# Fitting a nanobody to the surface of PorC

The surface that this binder covers is made of two helices, a neighbouring strand and nearby loops, with charged and nonpolar side chains lying close together. It belongs to PorC, a subunit of pyruvate synthase from Methanosarcina barkeri.

The target sequence is: MKEIRIHGRGGQGSVTAAEMLSVAAFEDGKFSQAFPAFGVERRGAPVQAFTRINNNPIRLRSQVYTPDYVIVQDATLLETVDVASGVKDDGIIIVNTTENPESLKLNTKARVMTVDATKVAMDIIGVPIVNTVLLGAFAGATGEINVESIQHAIRARFSGKVGEKNANAIQKAYKLIRGEEA

The binder is a nanobody (VHH), which starts as: QVQLVESGGGVVQPGRSLRLSCAASGFTGTPNLMGWYRQAPGKQRELVASIFVLDGDTNYADSVKGRFTISRDNSKNTMYLQMNSLKPEDTAVYYCATLVRDDVSLDKDMHWGQGTQVTVSS

A model of the two together, with the target as the first chain:
């Protein structure tokens, strides 16, 4: 069982990102769940979404308290939210930021990785939509889901040029976090 | 409550064809992705083919492209896998699967059938 927690702000598509991981995991032949955190969601407020991935059926219905992986869509959350809460010692935290991982000073033993997903989105898509781009970074950092499956899920969700630009941005973020492109 | 029932498996000679069917029932939400997966003895489960329910967009494993065709009957909750030019390496248990979105809670739940055996032997 691998559990992912996604931190964002209302309107940044955290639930959509969790859902797209679930679709991609389906295409990888895995069992999956995607769900939002229960509670009131307001624009700009901190929000959470979750994905579970397993080789066997998933019977859990609780929120994710001990994630293997954390994705942070908006680095301003680091000031008010403990994004590392409950993350496993061998886990990975991926933060959308221009800063180096060391400068974030997160209180965790988990590996902290960063990518400027906002720049990737602006350069390739033309708008700062980072939720999809960070899925490419997730695939590259963790290897849990094939990046091609994420790209296919994106093209199925967003037709035409929008889908192609998002798929290209996903590939770019994948390569960046792996150190395969500077 | 979601039930997926595979049929059409069997033993065939190389070069022959089989058609798998998946009957789906008991949905309380909207299915958005359906697919065929296979697992050979000692191997990991792999995607064979998938289809998005709303637009019919398909995806195939490289090993089956040009030989297998996934399709769906819109008037029935039935999905098919046409398997042509079968090879011994296609021998596996084939599973029907679906990803269903709960329109109220936005939760996604994934469902699998029991599987049907396909054996390609010379």
């Amino acid at each position: 069982m691998k559990e992912i927690r996604i931190h964002g702000r209302g309107g940044q598509g955290s639930v959509t990102a969790a859902e797209m991981l679930s679709v991609a995991a389906f295409e990888d032949g895995k069992f999956s769940q995607a769900f939002p955190a229960f509670g009131v969601e307001r624009r700009g407020a901190p929000v959470q979404a979750f994905t579970r991935i397993n080789n066997n059926p998933i019977r859990l219905r609780s929120q994710v308290y001990t994630p293997d992986y954390v994705i942070v869509q908006d680095a301003t959350l680091l000031e008010t939210v403990d994004v590392a809460s409950g993350v496993k010692d061998d886990g990975i935290i991926i933060v959308n930021t221009t800063e180096n991982p060391e400068s974030l000073k997160l209180n965790t033993k988990a590996r902290v990785m960063t990518v400027d997903a906002t720049k990737v989105a602006m350069d390739i898509i033309g708008v700062p939509i980072v939720n999809t781009v960070l899925l490419g970074a997730f695939a590259g950092a963790t290897g849990e889901i094939n990046v091609e499956s994420i790209q296919h899920a994106i093209r199925a969700r967003f037709s035409g040029k929008v889908g192609e630009k998002n798929a290209n941005a996903i590939q770019k973020a994948y390569k960046l976090i792996r150190g395969e492109e500077a | 409550q979601v039930q997926l029932v595979e049929s059409g498996g069997g033993v065939v000679q190389p070069g022959r064809s089989l058609r798998l069917s998946c009957a789906a029932s008991g949905f309380t939400g909207t299915p958005n992705l359906m697919g065929w997966y296979r697992q050979a003895p000692g191997k990991q489960r792999e995607l064979v083919a998938s289809i998005f329910v709303l637009d019919g967009d398909t995806n195939y494993a490289d090993s089956v492209k040009g030989r297998f065709t996934i399709s769906r009957d819109n008037s029935k909750n039935t999905m098919y896998l046409q398997m042509n030019s079968l090879k011994p390496e296609d021998t596996a248990v084939y599973y029907c699967a679906t990803l269903v979105r709960d329109d109220v809670s936005l939760d996604k739940d994934m469902h699998w059938g029991q599987g049907t055996q396909v054996t390609v032997s010379s």

All structures and binding effects here are predictions, and they may be mistaken. Residues are numbered sequentially along each chain, not by an antibody scheme. Every mutation is in the binder, and each trial is built on the running best and compared with it.

## The binder's three CDR loops

What does M34L/S50K do for the starting design? It leaves it just as poor by the score. The starting binder cannot be placed on the target with confidence, and neither can this variant of CDR1 and CDR2, so there are no reliable contacts to interpret.

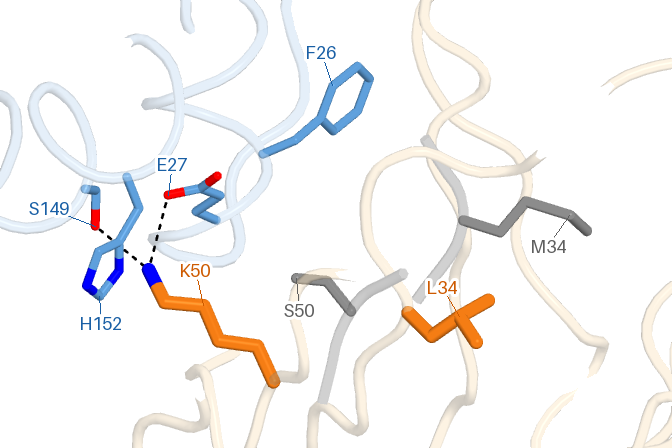
M34L/S50K is shown with target Phe26, Glu27 and His152, with old side chains gray, new ones orange and target residues blue. Each close-up shows one of several predicted models, with close polar atoms joined by dashes; the text goes by what most predictions agree on, which may be fewer bonds.

How about L33I/F52L, in the same two loops? The result is equally poor by the score. Both positions stay hydrophobic while changing shape, and the binder's placement remains uncertain.

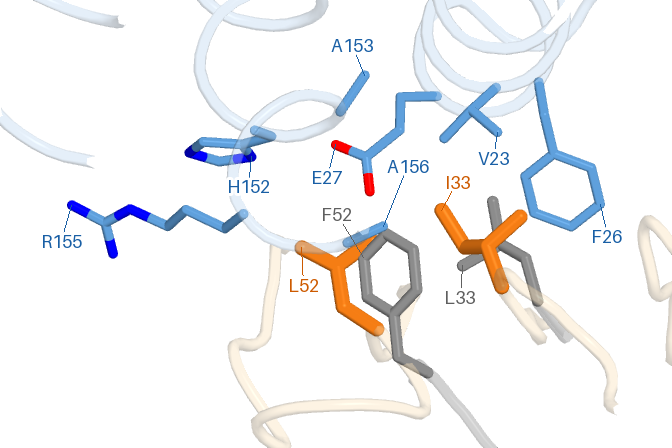
L33I/F52L is shown with target Val23, Phe26, Glu27, His152 and Ala156.

What happens with K108V, in CDR3? The modelled interface improves greatly, and this becomes the running best. The binder now has a well-defined position, with its Val108 against target Glu19 and Ala34 and a backbone-to-backbone hydrogen bond to that alanine. Valine is compact and favors an extended backbone, so it probably suits pairing with the target's strand better than a long, charged lysine.

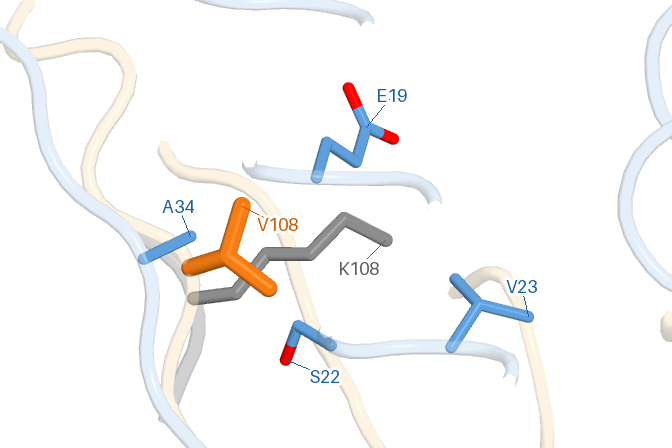
K108V is shown with target Glu19, Ser22, Val23 and Ala34.

Where does F52L/D107N leave the design? It is about level by the score and is not kept. In CDR2, Phe52 spans both target helices, touching Val23, Glu27, His152, Ala153 and Ala156, whereas leucine reaches only His152. Binder residue 107 hardly meets the target in either form. New packing elsewhere, including binder Leu33 on target Val23, may compensate.

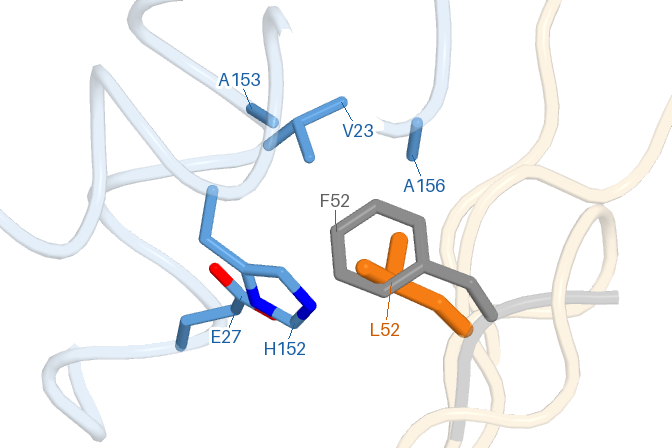
F52L is shown with target Val23, Glu27, His152, Ala153 and Ala156.

## Along the target helix from Glu19 to Glu27

What would you expect of M34V/L99Y? It is predicted to destabilize the complex severely. Binder Leu99 had rested on target Ser22, Val23 and Phe26, while binder Met34 only grazed Phe26; now the binder has no dependable placement. Tyrosine may be too large to fit against the helix, though the two mutations are not tested apart.

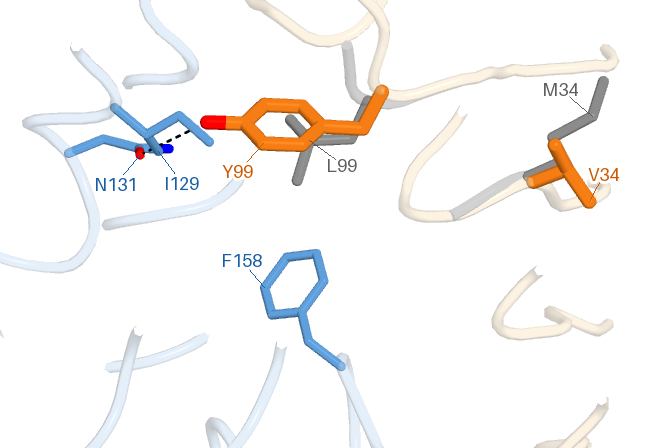
M34V/L99Y is shown with the old binder laid onto the new pose, near target Ile129, Asn131 and Phe158.

And the chemically conservative pair F52L/R101K? It is inferior by the score. Lysine keeps the salt bridge that binder Arg101 makes with target Glu19, but binder Leu52 touches only target Ala156, and binder Leu106 and Trp112 leave target Val15 and Phe31, respectively. These losses seem to outweigh gains elsewhere, and either mutation could be responsible.

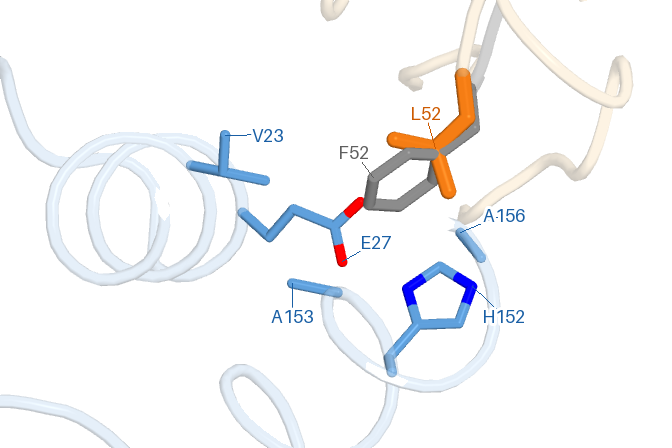
F52L appears beside target Val23, Glu27, His152, Ala153 and Ala156.

What follows from G35F, in CDR1? The modelled interface deteriorates sharply. Binder Gly35 lies just within reach of target Phe26, and with phenylalanine in its place the binder can no longer be positioned confidently. Glycine has no side chain, so the likely explanation is that a ring finds no room here.

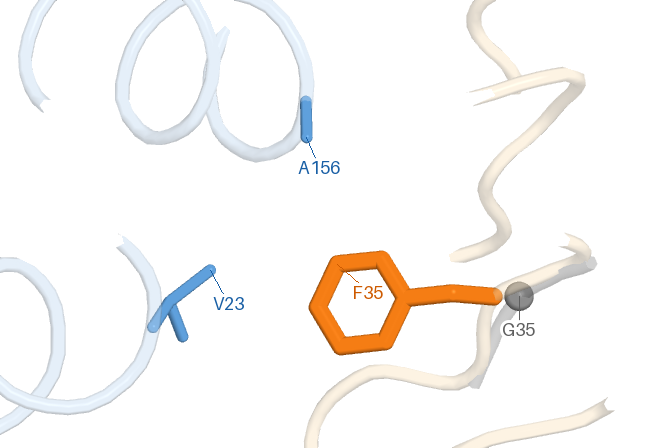
G35F is shown with the old binder laid onto the new pose, near target Val23 and Ala156.

How does N32L/L33F fare, earlier in that loop? It is predicted to destabilize the complex. Binder residue 32 trades a hydrogen bond to target Glu19 for packing on Glu19 and Val23, and binder residue 33 extends its reach from target Phe26 to Val23 and Glu27. However, framework Tyr37 loses its hydrogen bond to the backbone of target Lys30, and framework Leu47 leaves Glu27. The local gains may come at the framework's expense.

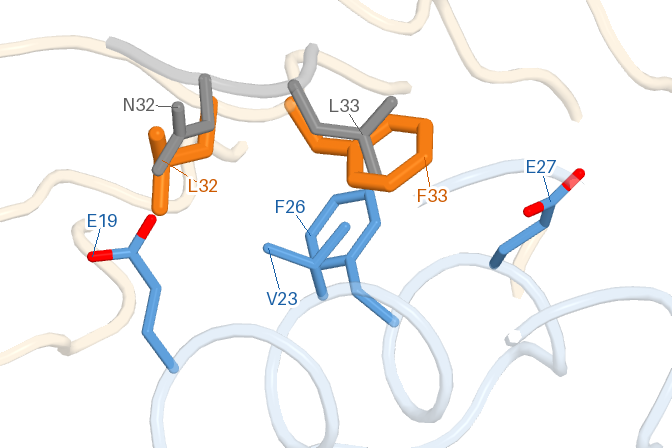
N32L/L33F is shown with target Glu19, Val23, Phe26 and Glu27.

What does the charge reversal R101E do? It is far inferior by the score. The salt bridge to target Glu19 gives way to two negative charges close together. Since this is the only mutation, the cost belongs to binder position 101, most plausibly because attraction has become repulsion.

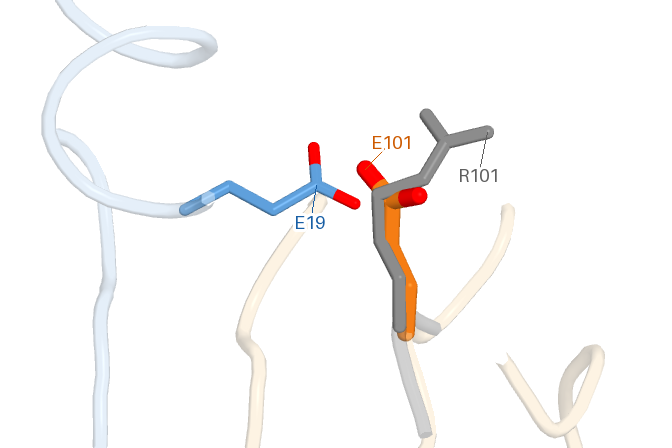
R101E is shown with target Glu19.

## The target's strand and the two helices

What about F52L/D107E? The modelled interface deteriorates. The longer binder Glu107 reaches target Phe35 and forms a salt bridge with target Arg61, but binder Leu52 retains only target Glu27 and His152. Binder Leu47 and Leu106 also lose packing. A new salt bridge evidently does not guarantee a net gain.

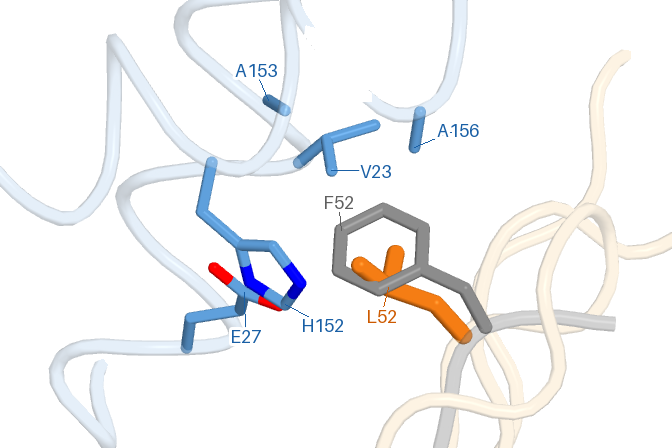
F52L is drawn among target Val23, Glu27, His152, Ala153 and Ala156.

How does the design respond to S105T? It is essentially unchanged by the score, and serine stays. Either side chain at this CDR3 position merely brushes target Pro36, so the extra methyl group appears to have little to act on.

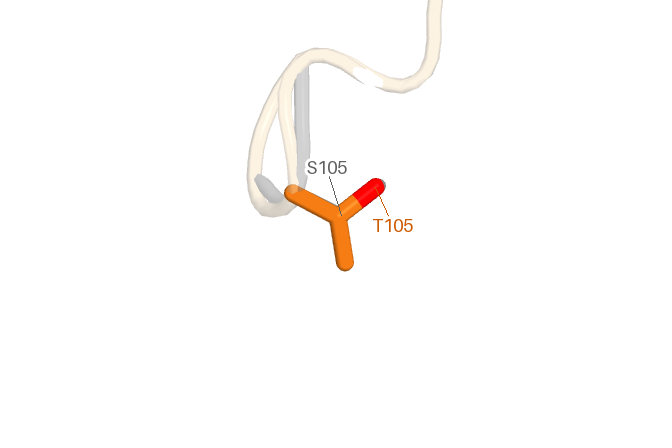
S105T is shown with no target residue close enough to be drawn.

What does L33I/F52L do now that the binder carries Val108? It is predicted to stabilize the complex and becomes the running best. Where binder Leu33 touched target Phe26, isoleucine also covers Val23 and Glu27. Binder Leu52 keeps target His152 and Ala156, so Ile33 seems to take over surface that the old ring occupied. The same pair did nothing for the starting design, which suggests that it helps only once CDR3 is seated.

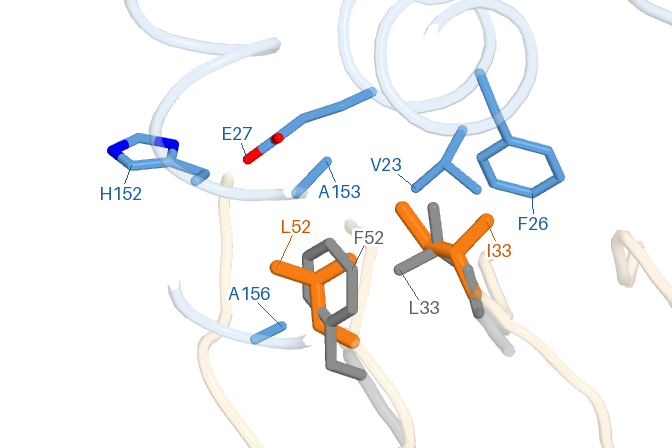
L33I/F52L appears with target Val23, Phe26, Glu27, His152 and Ala156.

What comes of D55S/L106Y? The modelled interface is about as good as before, and the pair is not kept. Binder residue 55 still lies on target Ala156, and binder residue 106 on target Val15 and Pro36. Both sites seem tolerant, and new polar contacts elsewhere bring no clear advantage.

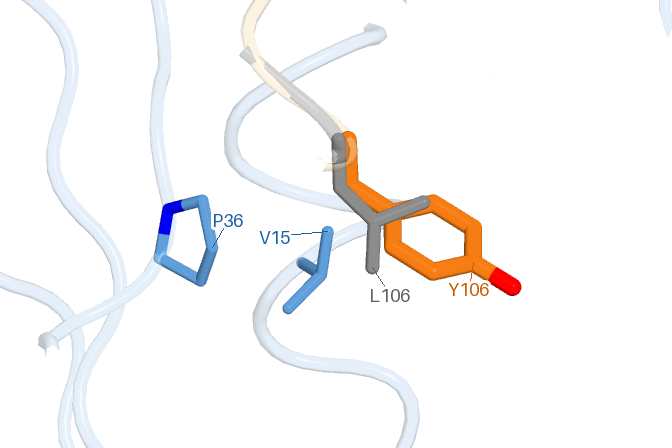
L106Y is shown with target Val15 and Pro36.

And M34F on its own? Predicted stability hardly moves, so methionine remains. The ring, like methionine, only skims target Phe26, and binder Ile33 loses its contact with target Val23. Being near another aromatic residue does not ensure useful packing.

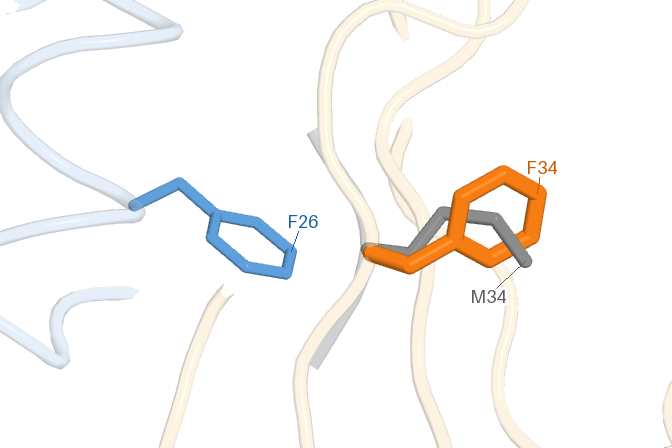
M34F is shown with target Phe26.

## Around target Val23 and Ala156

What is the effect of N32L/L54A? It is superior by the score and becomes the running best. Binder Leu32 packs against target Glu19 and Val23, giving up asparagine's hydrogen bond to Glu19. Binder Ala54 keeps target Ala156 but lets go of Arg157. Leucine may suit the nonpolar surface formed by valine and the glutamate's carbon stem, but it also appeared in the inferior N32L/L33F, so the credit stays with the pair.

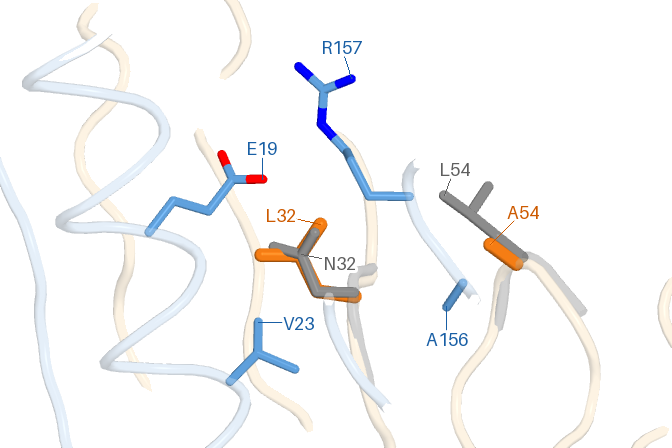
N32L/L54A is shown with target Glu19, Val23, Ala156 and Arg157.

Where does M34F/D55I land? It roughly ties by the score and is set aside. Binder Phe34 again scarcely reaches target Phe26, while binder Ile55 touches target Arg155 as well as Ala156. Framework Tyr37 gains hydrogen bonds to the target backbone. The contacts do not explain why these additions bring no benefit.

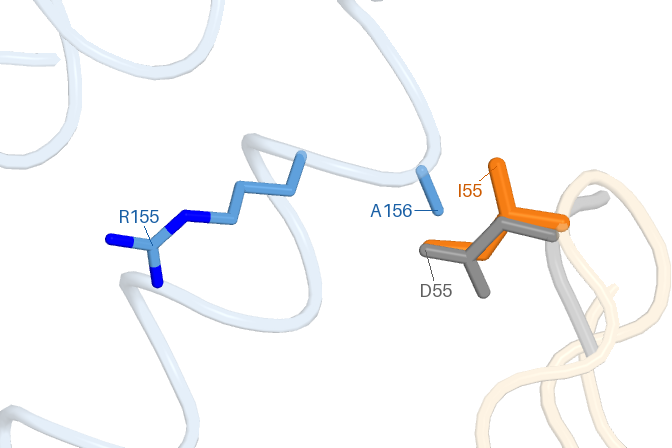
D55I is shown with target Arg155 and Ala156.

What would you predict for A54W/R101N? The modelled interface deteriorates. Binder Trp54 spreads over target Met20, Val23, Ala156 and Arg157, but binder Asn101 offers target Glu19 only a hydrogen bond in place of arginine's packing and salt bridge. In CDR3, Leu106 and Val108 also lose contacts. The missing charge is a plausible cause, although tryptophan's bulk may contribute.

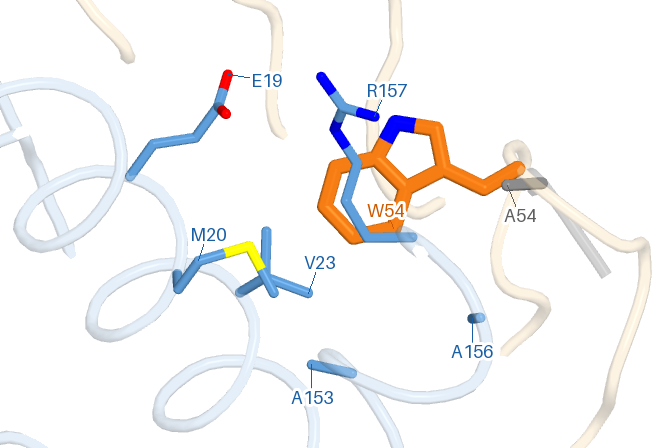
A54W is shown with target Met20, Val23, Ala156 and Arg157.

How does A54E/M110G turn out? It is predicted to destabilize the complex. Binder Met110 had lain against target Phe26 and Phe31, which glycine cannot reach, and binder Glu54 makes only glancing contact with target Ala156 and Arg157. Both mutations remove nonpolar packing, so either may account for the decline.

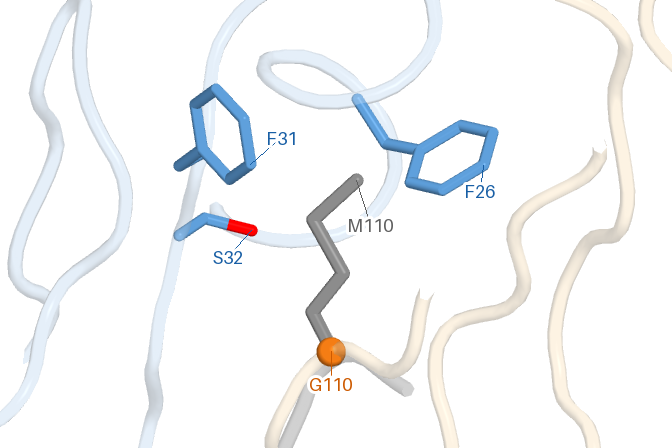
M110G is shown with target Phe26, Phe31 and Ser32.

What does L52Y/D55N bring? It makes little difference by the score, and the running best stands. Binder Tyr52 spans both helices and hydrogen-bonds to target Glu27 and the backbone of target Ala153. Binder Asn55 stays on target Ala156, while binder Ala54 leaves it. The new bonds may only repay the cost of taking polar groups out of water.

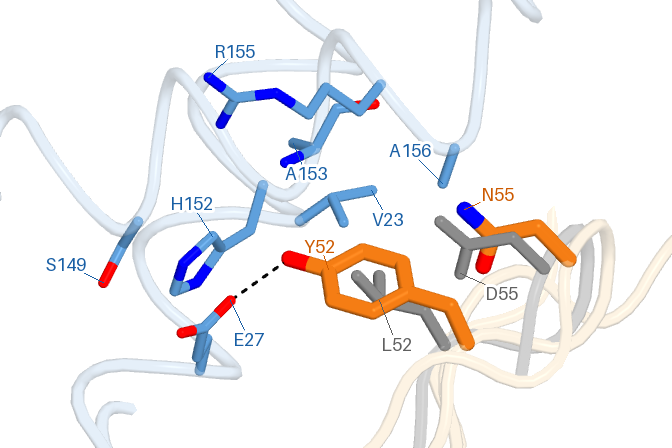
L52Y/D55N is shown with target Val23, Glu27, His152, Ala153 and Ala156.

## The whole interface

The best design overall carries N32L/L33I/F52L/L54A/K108V. It is far superior to the start by the score, and its interface is modelled with confidence.

Its sequence is: QVQLVESGGGVVQPGRSLRLSCAASGFTGTPLIMGWYRQAPGKQRELVASILVADGDTNYADSVKGRFTISRDNSKNTMYLQMNSLKPEDTAVYYCATLVRDDVSLDVDMHWGQGTQVTVSS

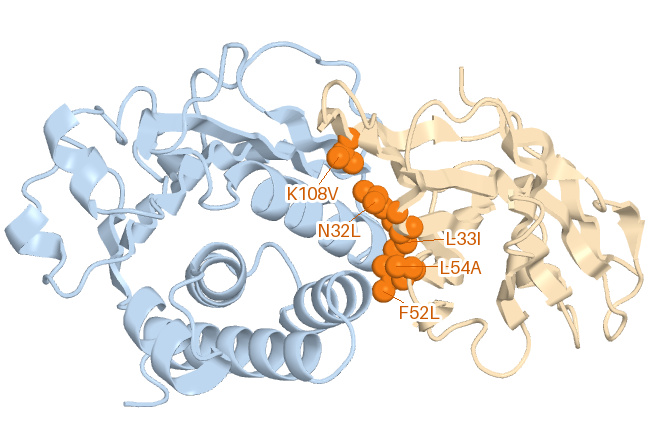
The final complex is shown with the target pale blue, the binder pale orange and the side chains that differ from the start as orange spheres.

What, then, does this target want from a binder? The predictions most clearly favor valine at binder position 108, where the backbone pairs with target Ala34, and arginine at 101, opposite target Glu19. They also favor a nonpolar cover for target Val23, Phe26 and Phe31, supplied by binder Leu32, Ile33, Leu99 and Met110 together with framework Tyr37 and Trp112. Near target His152 and Ala156, the modest binder side chains Leu52 and Ala54 suffice alongside their CDR1 partners. Binder positions 55, 105 and 106 tolerate the alternatives tried.

The predictions argue against a negative charge at binder position 101 and a bulky replacement for its Gly35. Less directly, since the evidence comes from paired mutations, they discourage aromatic rings at binder positions 33 and 99 and removal of the side chain at 110. Overall, they favor side chains that fit together and match the target's charge over those that simply touch more of it.